Client: Which surface does this 69-residue minibinder cover on ribosomal RNA large subunit methyltransferase H?

Target: MKLRIISVGHKMPDWVQSACTEYTKRMPREMNVEIVEIKPDKRASGKNAEAVQEAEAKRILEAAGRDYLVALDEHGQEVTTLQLADKMRGWMESGRDVSLVIGGADGLHDSLKHKADWLWSLSKLTMPHGMVRVMLSEQLYRGLSVINNHPYHRE

Starting binder: KRPMTDAEKRRFDALQREFSRLMIELAKVDGKSPAAYDKIYKQIQDVLKQINAIFEKVDDPRAYWDLNQ

Predicted starting complex, target first:
């Protein structure tokens, strides 16, 4: 099975990519991580935040296809590392590919959040996309570490 | 609230780079030293809090999320 991190945003600087790679390189072939970048819609084109979100949502859903859909949302469910590991065990057992979605600067459109199979909150604190991508990569690795009985895990 | 100052933009950029550096260090100590892991994890949380302290003063913090600015 594959994990797709679908991220709306500008090209990430090398320091973001390096940090993500430290965690994604540790993921096994059975749960491989792919990053899919979606170009953000331009606010300067006269569009309001909702119109930007809707255009981005269409491109996200095209990239996700029929995957199990996880939306990263500040108002989503907060989980412990053990609870995340349980989610990931379910993904492995189902054999479905999983798309984990990070919205643009304006956030995710409500229609996408309604279609998501799971709304997940990484933190109550506000985080820029680049930091969300790094944190998500770390959390997926930690969840896998619990599945494999890793001696040190946090939550 | 008001636009982010030039000093705050520089601080925000530095904090994002520090976050990334700390996340790499966290990966290096994972599974080796619980004390080192906990120390780095606390530093990461402090960086996030400092970023949010800047955001509390700024009208539209999302306007500054572009890492190429």
């Amino acid at each position: 099975m594959k994990l797709r991190i679908i991220s709306v945003g500008h090209k990430m600087p090398d320091w973001v990519q390096s940090a993500c790679t430290e965690y994604t390189k540790r993921m096994p072939r059975e749960m491989n991580v792919e990053i899919v970048e979606i170009k953000p819609d331009k606010r300067a084109s006269g569009k309001n935040a909702e119109a930007v979100q809707e255009a981005e949502a269409k491109r996200i859903l095209e990239a996700a296809g029929r995957d199990y859909l996880v939306a990263l949302d500040e108002h989503g469910q907060e989980v412990t590392t053990l609870q995340l590991a349980d989610k990931m065990r379910g993904w492995m057992e189902s054999g479905r590919d999983v798309s984990l979605v990070i919205g643009g600067a304006d956030g995710l459109h409500d229609s996408l959040k309604h279609k998501a199979d799971w709304l997940w909150s990484l933190s109550k604190l506000t985080m820029p996309h680049g930091m969300v991508r790094v944190m998500l990569s770390e959390q997926l690795y930690r969840g896998l570490s619990v599945i494999n009985n890793h001696p040190y895990h946090r939550e | 609230k008001r636009p982010m100052t030039d000093a705050e933009k520089r601080r925000f950029d530095a904090l994002q780079r520090e976050f990334s550096r700390l996340m790499i260090e966290l990966a290096k100590v994972d599974g080796k030293s619980p004390a080192a892991y906990d120390k780095i994890y606390k530093q990461i949380q402090d960086v996030l809090k400092q970023i949010n302290a800047i955001f509390e003063k700024v009208d539209d913090p999302r306007a500054y999320w572009d890492l190429n600015q």

Consultant: Its three helices cover the target helix running from Trp15 to Arg26, a second bearing Met131, Val134 and Met135, and nearby loops, notably Leu125 to Pro128. The center is largely hydrophobic and the rim more polar. All structures and binding changes here are computed, with none confirmed by measurement.

Client: Binder Lys49 grazes target Leu125, and binder Arg62 rests on target Ala105. How would you classify the predicted effect of K49Q+R62I on binding?

Consultant: Decreased. Gln49 has no lasting contact, while Ile62 touches target Ala105 and Thr126, and binder Asn52 stops packing against that threonine. Two positive charges disappear together, so neither mutation can be singled out. The starting design remains the current lead.

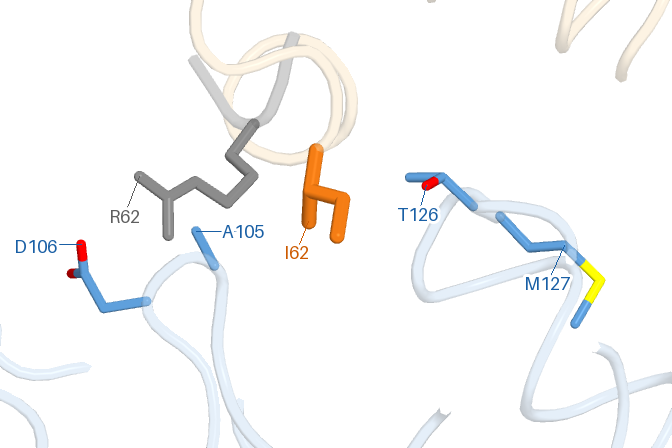
R62I beside target Ala105 and Thr126, with the old side chain gray, the new one orange and target residues blue. Each close-up shows one of several predicted models, with close polar atoms joined by dashes; the text counts only contacts that most of the models share.

Client: Binder Phe19 lies against target Met131, Val134 and Met135, and binder Leu26 against target Glu138. After F19I+L26K, is binding predicted to be more or less avid?

Consultant: Far less avid, it seems. Ile19 reaches only target Met131, and the binder shifts, losing contacts with target Trp15 and Pro128. Lys26 forms a salt bridge with target Glu138, which apparently cannot offset the lost packing.

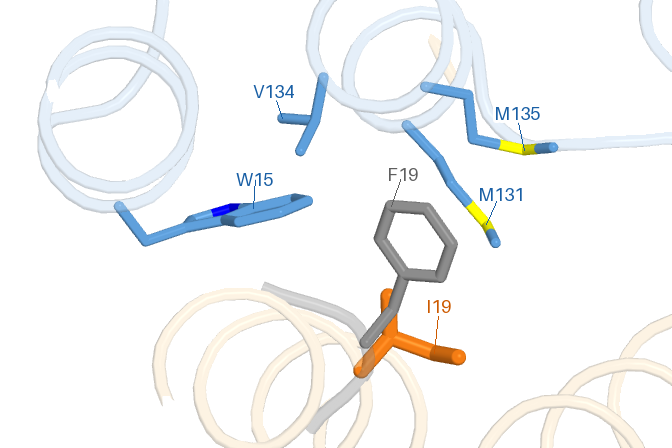
F19I with target Trp15, Met131, Val134 and Met135.

Client: Binder Met23 nestles among target Tyr23, Val134, Met135 and Glu138, its backbone hydrogen-bonded to that tyrosine. Does M23N leave predicted affinity intact?

Consultant: No, it drops sharply, and no reliable bound arrangement emerges. Short, polar asparagine probably cannot fill the mostly greasy space that methionine occupies.

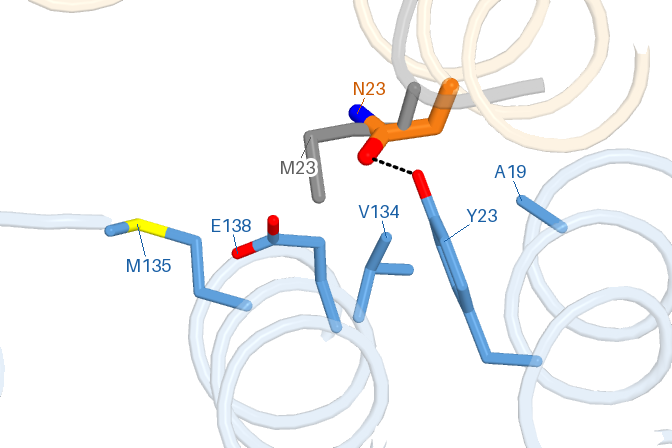
M23N with target Tyr23, Val134, Met135 and Glu138.

Client: Binder Pro34 has no stable contact, while binder Phe55 covers target Thr126 and Pro128. Is modelled binding increased, decreased or unchanged by P34S+F55P?

Consultant: Decreased. The binder repositions, Ser34 meets target Arg154, and Pro55 holds nothing steadily. Trading an aromatic ring for a proline in the second helix is a plausible cause, though the two mutations are not separated.

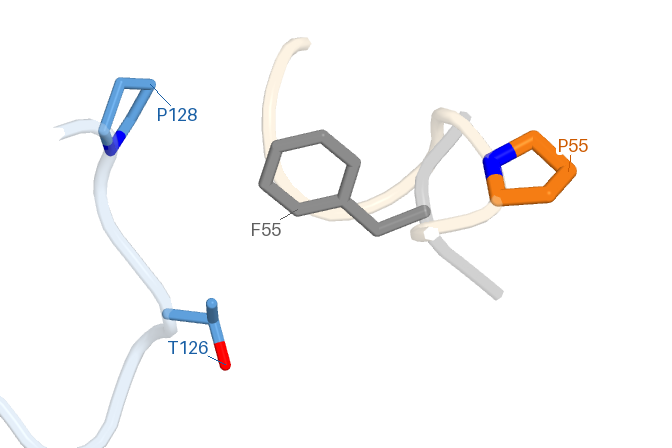
F55P with target Thr126 and Pro128.

Client: Binder Lys28 only brushes target Arg26. After K28R, should we expect more or less avid binding?

Consultant: Apparently neither; predicted binding looks unchanged. Arg28 skims target Glu22 and Arg26, and exchanging positive side chains at the edge probably matters little.

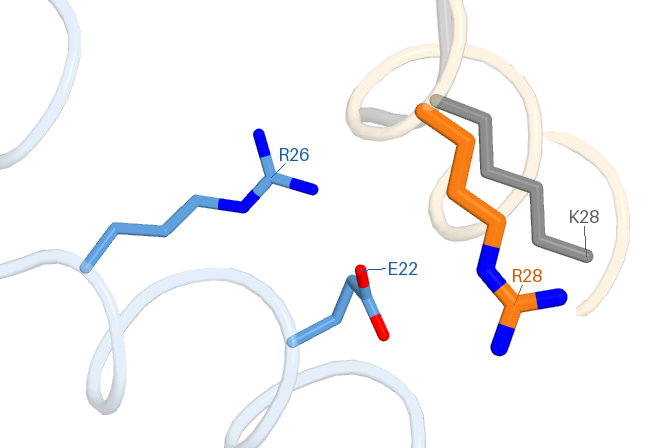
K28R with target Glu22 and Arg26.

Client: Neither Lys32 nor Asp38 of the binder keeps hold of the target. Does K32R+D38E preserve computed affinity?

Consultant: Yes, it is essentially intact. Arg32 just reaches target Tyr152, and Glu38 has no steady partner. Binder Asp30 gains a salt bridge to target Arg26 without evident benefit. Both mutations conserve charge, which may explain the tolerance. The current lead is still the starting design.

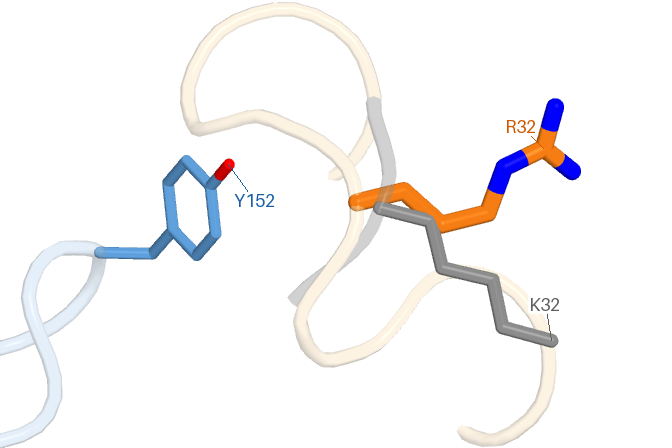
K32R with target Tyr152.

Client: Binder Leu48, in the second helix, sits against target Met127 and Met131. How do you classify the predicted effect of L48K?

Consultant: Binding is predicted to increase, and this variant becomes the current lead. Lys48 lies along target Met127 and Met135. Binder Gln16 gains target Pro128 and binder Phe55 gains target Met127, although some first-helix contacts lapse. Lysine's hydrocarbon stem may pack against the methionines while its charged tip stays solvated, but the contacts do not clearly explain the gain.

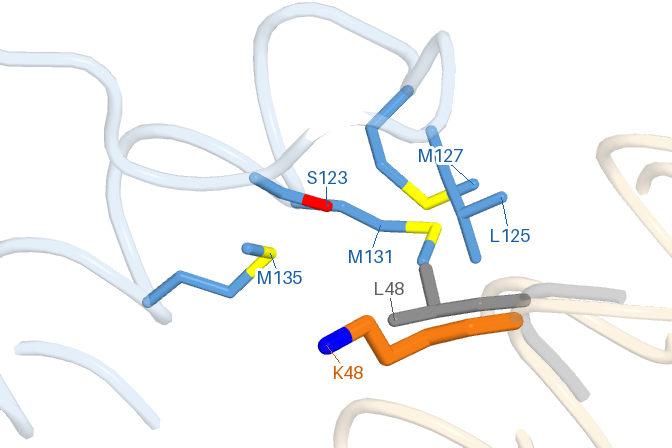
L48K with target Met127, Met131 and Met135.

Client: Binder Asn52 touches target Leu125 and hydrogen-bonds to the backbone of target Thr126. With N52A, is modelled binding more or less avid?

Consultant: Neither, apparently. Ala52 keeps the leucine contact and gives up the hydrogen bond, suggesting that this bond contributes little overall. The mutation is not kept.

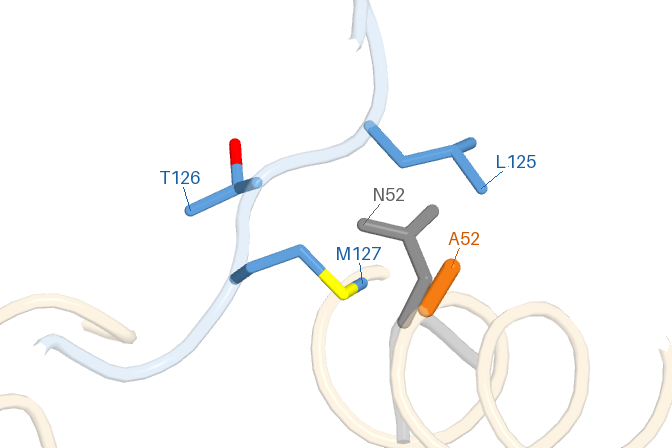
N52A with target Leu125 and Thr126.

Client: Binder Ala27 contacts target Tyr23, and its backbone hydrogen-bonds to target Tyr23 and Arg26. Does A27V leave predicted affinity intact?

Consultant: Yes, it is about the same. Val27 presses against target Tyr23, Arg26 and Tyr141, but those backbone bonds disappear. Added packing may balance the loss, and the current lead keeps alanine.

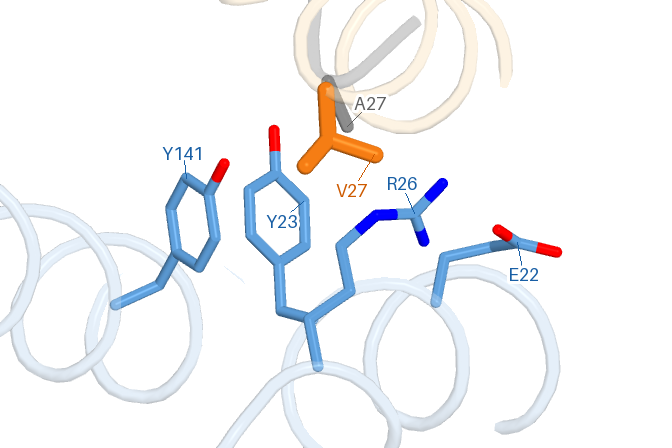
A27V with target Tyr23, Arg26 and Tyr141.

Client: Binder Gln16 touches target Trp15 and Pro128, and binder Arg17 shares that tryptophan. Does Q16L+R17W increase, decrease or preserve computed binding?

Consultant: It decreases it. Leu16 and Trp17 keep the same partners, while binder Lys48 moves from target Met127 to Met131. The contacts offer no clear explanation, but extra hydrophobicity across this pair brings no reward.

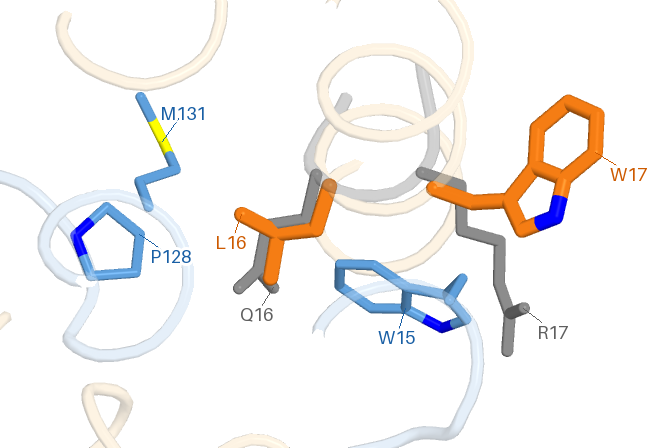
Q16L+R17W with target Trp15, Pro128 and Met131.

Client: Back to binder Asn52, with its contact to target Leu125 and bond to target Thr126. Is binding expected to be more or less avid after N52S?

Consultant: Predicted binding looks unchanged. Like alanine, Ser52 retains the leucine contact without the bond, so this position seems to tolerate small side chains. The current lead stands.

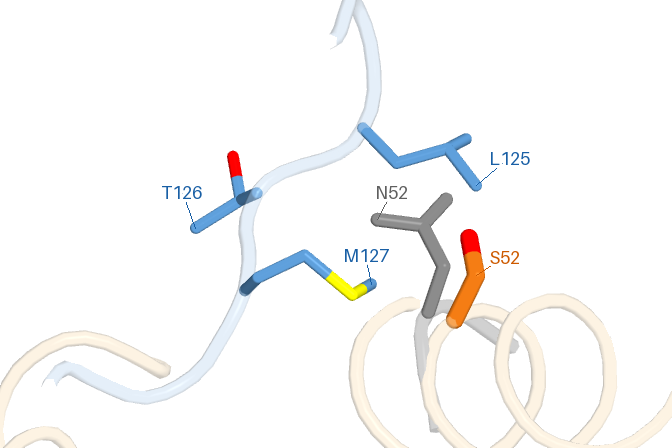
N52S with target Leu125 and Thr126.

Client: Binder Phe19 spans target Met131, Val134 and Met135. Does modelled affinity survive F19V?

Consultant: No, it falls steeply. Val19 retains only target Met131, as isoleucine does. This mutation comes alone, strengthening the inference that the ring's reach across the hydrophobic patch matters and that a smaller, branched side chain cannot match it.

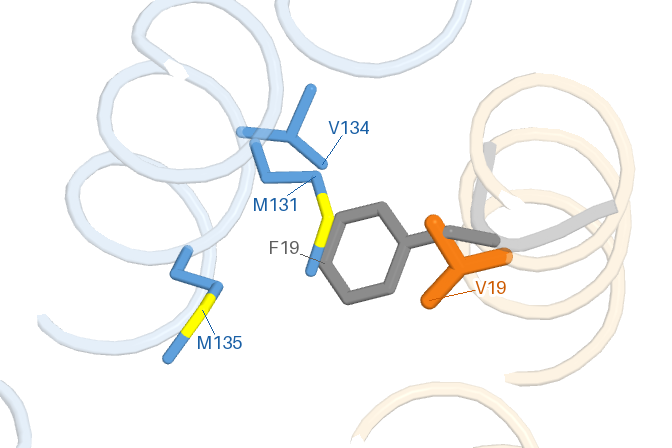
F19V with target Met131, Val134 and Met135.

Client: In the current lead, binder Met23 contacts target Tyr23, Val134 and Glu138. How would you classify predicted binding after M23I?

Consultant: Greatly decreased. Ile23 keeps those partners and the backbone hydrogen bond, so the contacts alone do not explain it. Perhaps flexible, unbranched methionine fits in a way that isoleucine, branched beside the backbone, cannot. Hydrophobicity alone seems insufficient.

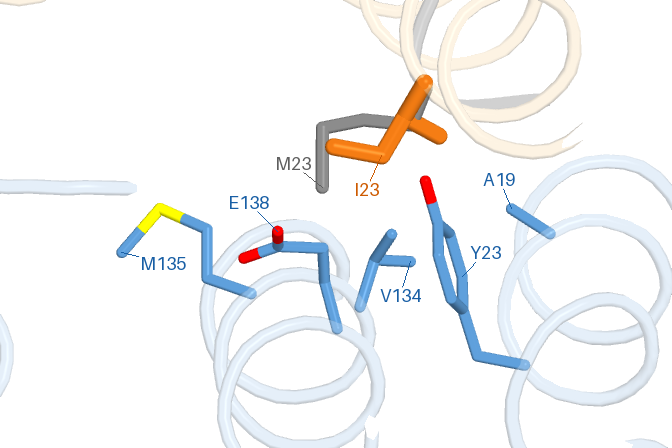
M23I with target Tyr23, Val134 and Glu138.

Client: Binder Leu26 now grazes target Tyr23, and binder Arg62 still rests on target Ala105. After L26F+R62V, is computed binding more or less avid?

Consultant: Less avid, it seems. Phe26 finds target Tyr152 and Val62 keeps the alanine contact, but the binder shifts. Its Asp30 loses a hydrogen bond to target Tyr141 and a salt bridge to target Arg142, and its Phe19 leaves target Met135. Those losses may be the cost, whichever mutation causes them.

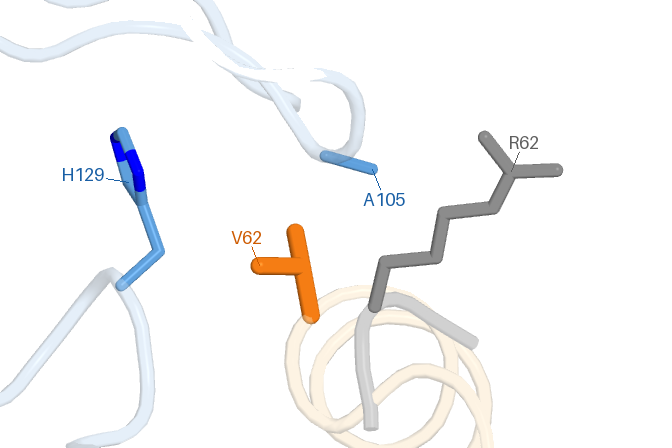
R62V with target Ala105 and His129, the old binder overlaid on the new pose.

Client: Binder Ile51 leans on target Pro128 and Met131. Does I51P leave predicted affinity intact?

Consultant: No, it drops. Pro51 keeps target Pro128 but loses the methionine. Proline also lacks the amide hydrogen needed for helical bonding, so it may disturb the binder's second helix.

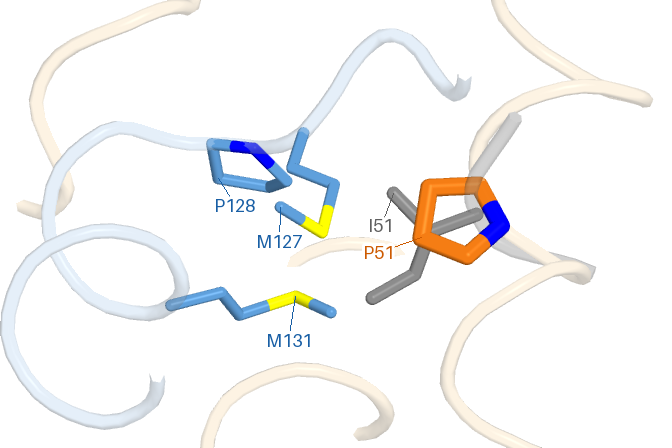
I51P with target Pro128 and Met131.

Client: M23P replaces the binder methionine lodged against target Tyr23, Val134 and Glu138. Is modelled binding increased, decreased or unchanged?

Consultant: Heavily decreased, with no trustworthy placement of the binder from which to read contacts. Proline probably both removes methionine's packing and distorts the first helix.

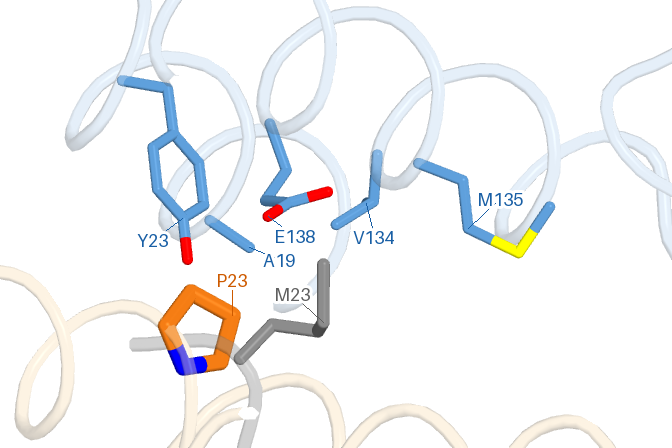
M23P with target Tyr23, Val134 and Glu138.

Client: Binder Gln16 contacts target Trp15 and Pro128, while binder Trp65, in the third helix, meets target Ala105 and His129. After Q16K+W65F, is predicted binding more or less avid?

Consultant: More avid, it seems, so both join L48K in the current lead. Lys16 keeps only target Trp15, while Phe65 lies along target Thr126, Met127, Pro128 and His129. Hydrogen bonds appear from binder Ser20 and Arg62 to the backbones of target Trp15 and Ala105, respectively, and from binder Asp66 to target His129. The smaller ring may settle better against the loop, but neither mutation can take the credit alone.

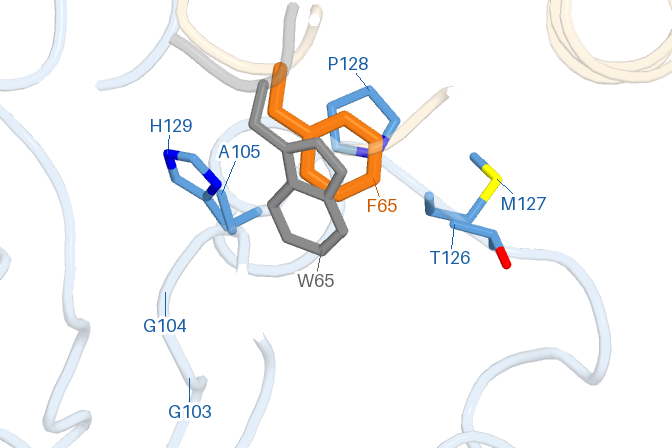
W65F with target Ala105, Thr126, Met127, Pro128 and His129.

Client: Binder Met23 still meets target Tyr23, Val134 and Glu138, and binder Ile24 covers target Ser18, Ala19 and Glu22. Does M23H+I24V leave computed affinity intact?

Consultant: No, it drops. His23 keeps methionine's partners and adds a hydrogen bond to target Tyr23, but binder Ala27 loses its backbone bond to that tyrosine, and Val24 no longer reaches target Ser18. A polar ring may suit this site poorly, though the shorter valine could also contribute.

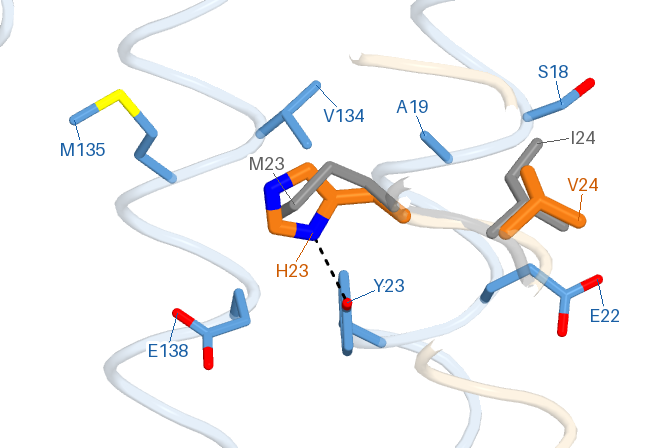
M23H+I24V with target Ser18, Ala19, Glu22, Tyr23, Val134 and Glu138.

Client: Which design comes out best overall?

Consultant: The one carrying Q16K+L48K+W65F. It is predicted to bind far better than the starting design, with a confidently modelled interface.

Its sequence: KRPMTDAEKRRFDALKREFSRLMIELAKVDGKSPAAYDKIYKQIQDVKKQINAIFEKVDDPRAYFDLNQ

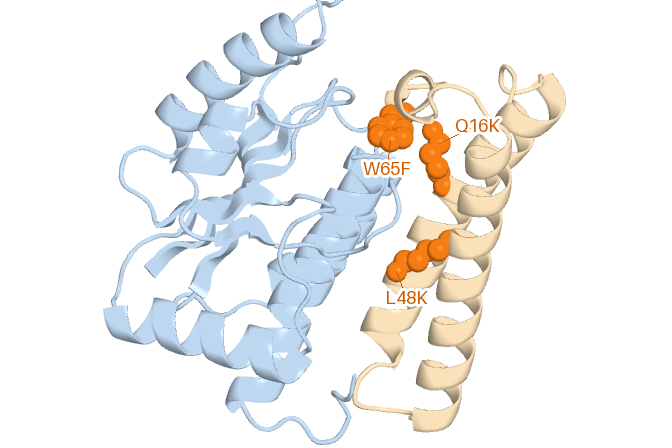
The whole final complex, with the target pale blue, the binder pale orange and the side chains changed by Q16K+L48K+W65F as orange spheres.

Client: What does this target want from a binder?

Consultant: The predictions favor two closely fitted hydrophobic anchors on the binder's first helix: a phenylalanine at 19 spanning target Met131, Val134 and Met135, and a flexible methionine at 23 beside target Tyr23. Every variant that replaces either fares worse.

Around them, the favored binder covers the target's Thr126 to Met131 stretch with Ile51, Phe55 and Phe65, the last supported only together with Lys16. Lysine is preferred to leucine at binder position 48, despite the methionines opposite. At the rim, binder Asp30 pairs with target Arg142 and binder Arg62 with target Glu74, though no variant isolates their worth. Binder positions 27, 28, 32, 38 and 52 accept the modest changes tried without clear gain.

The predictions argue against smaller branched side chains at 19, polar or branched ones at 23, and prolines in the contacting helices. They also disfavor making 16 and 17 hydrophobic together, or accepting a new salt bridge or hydrogen bond when it comes with poorer packing.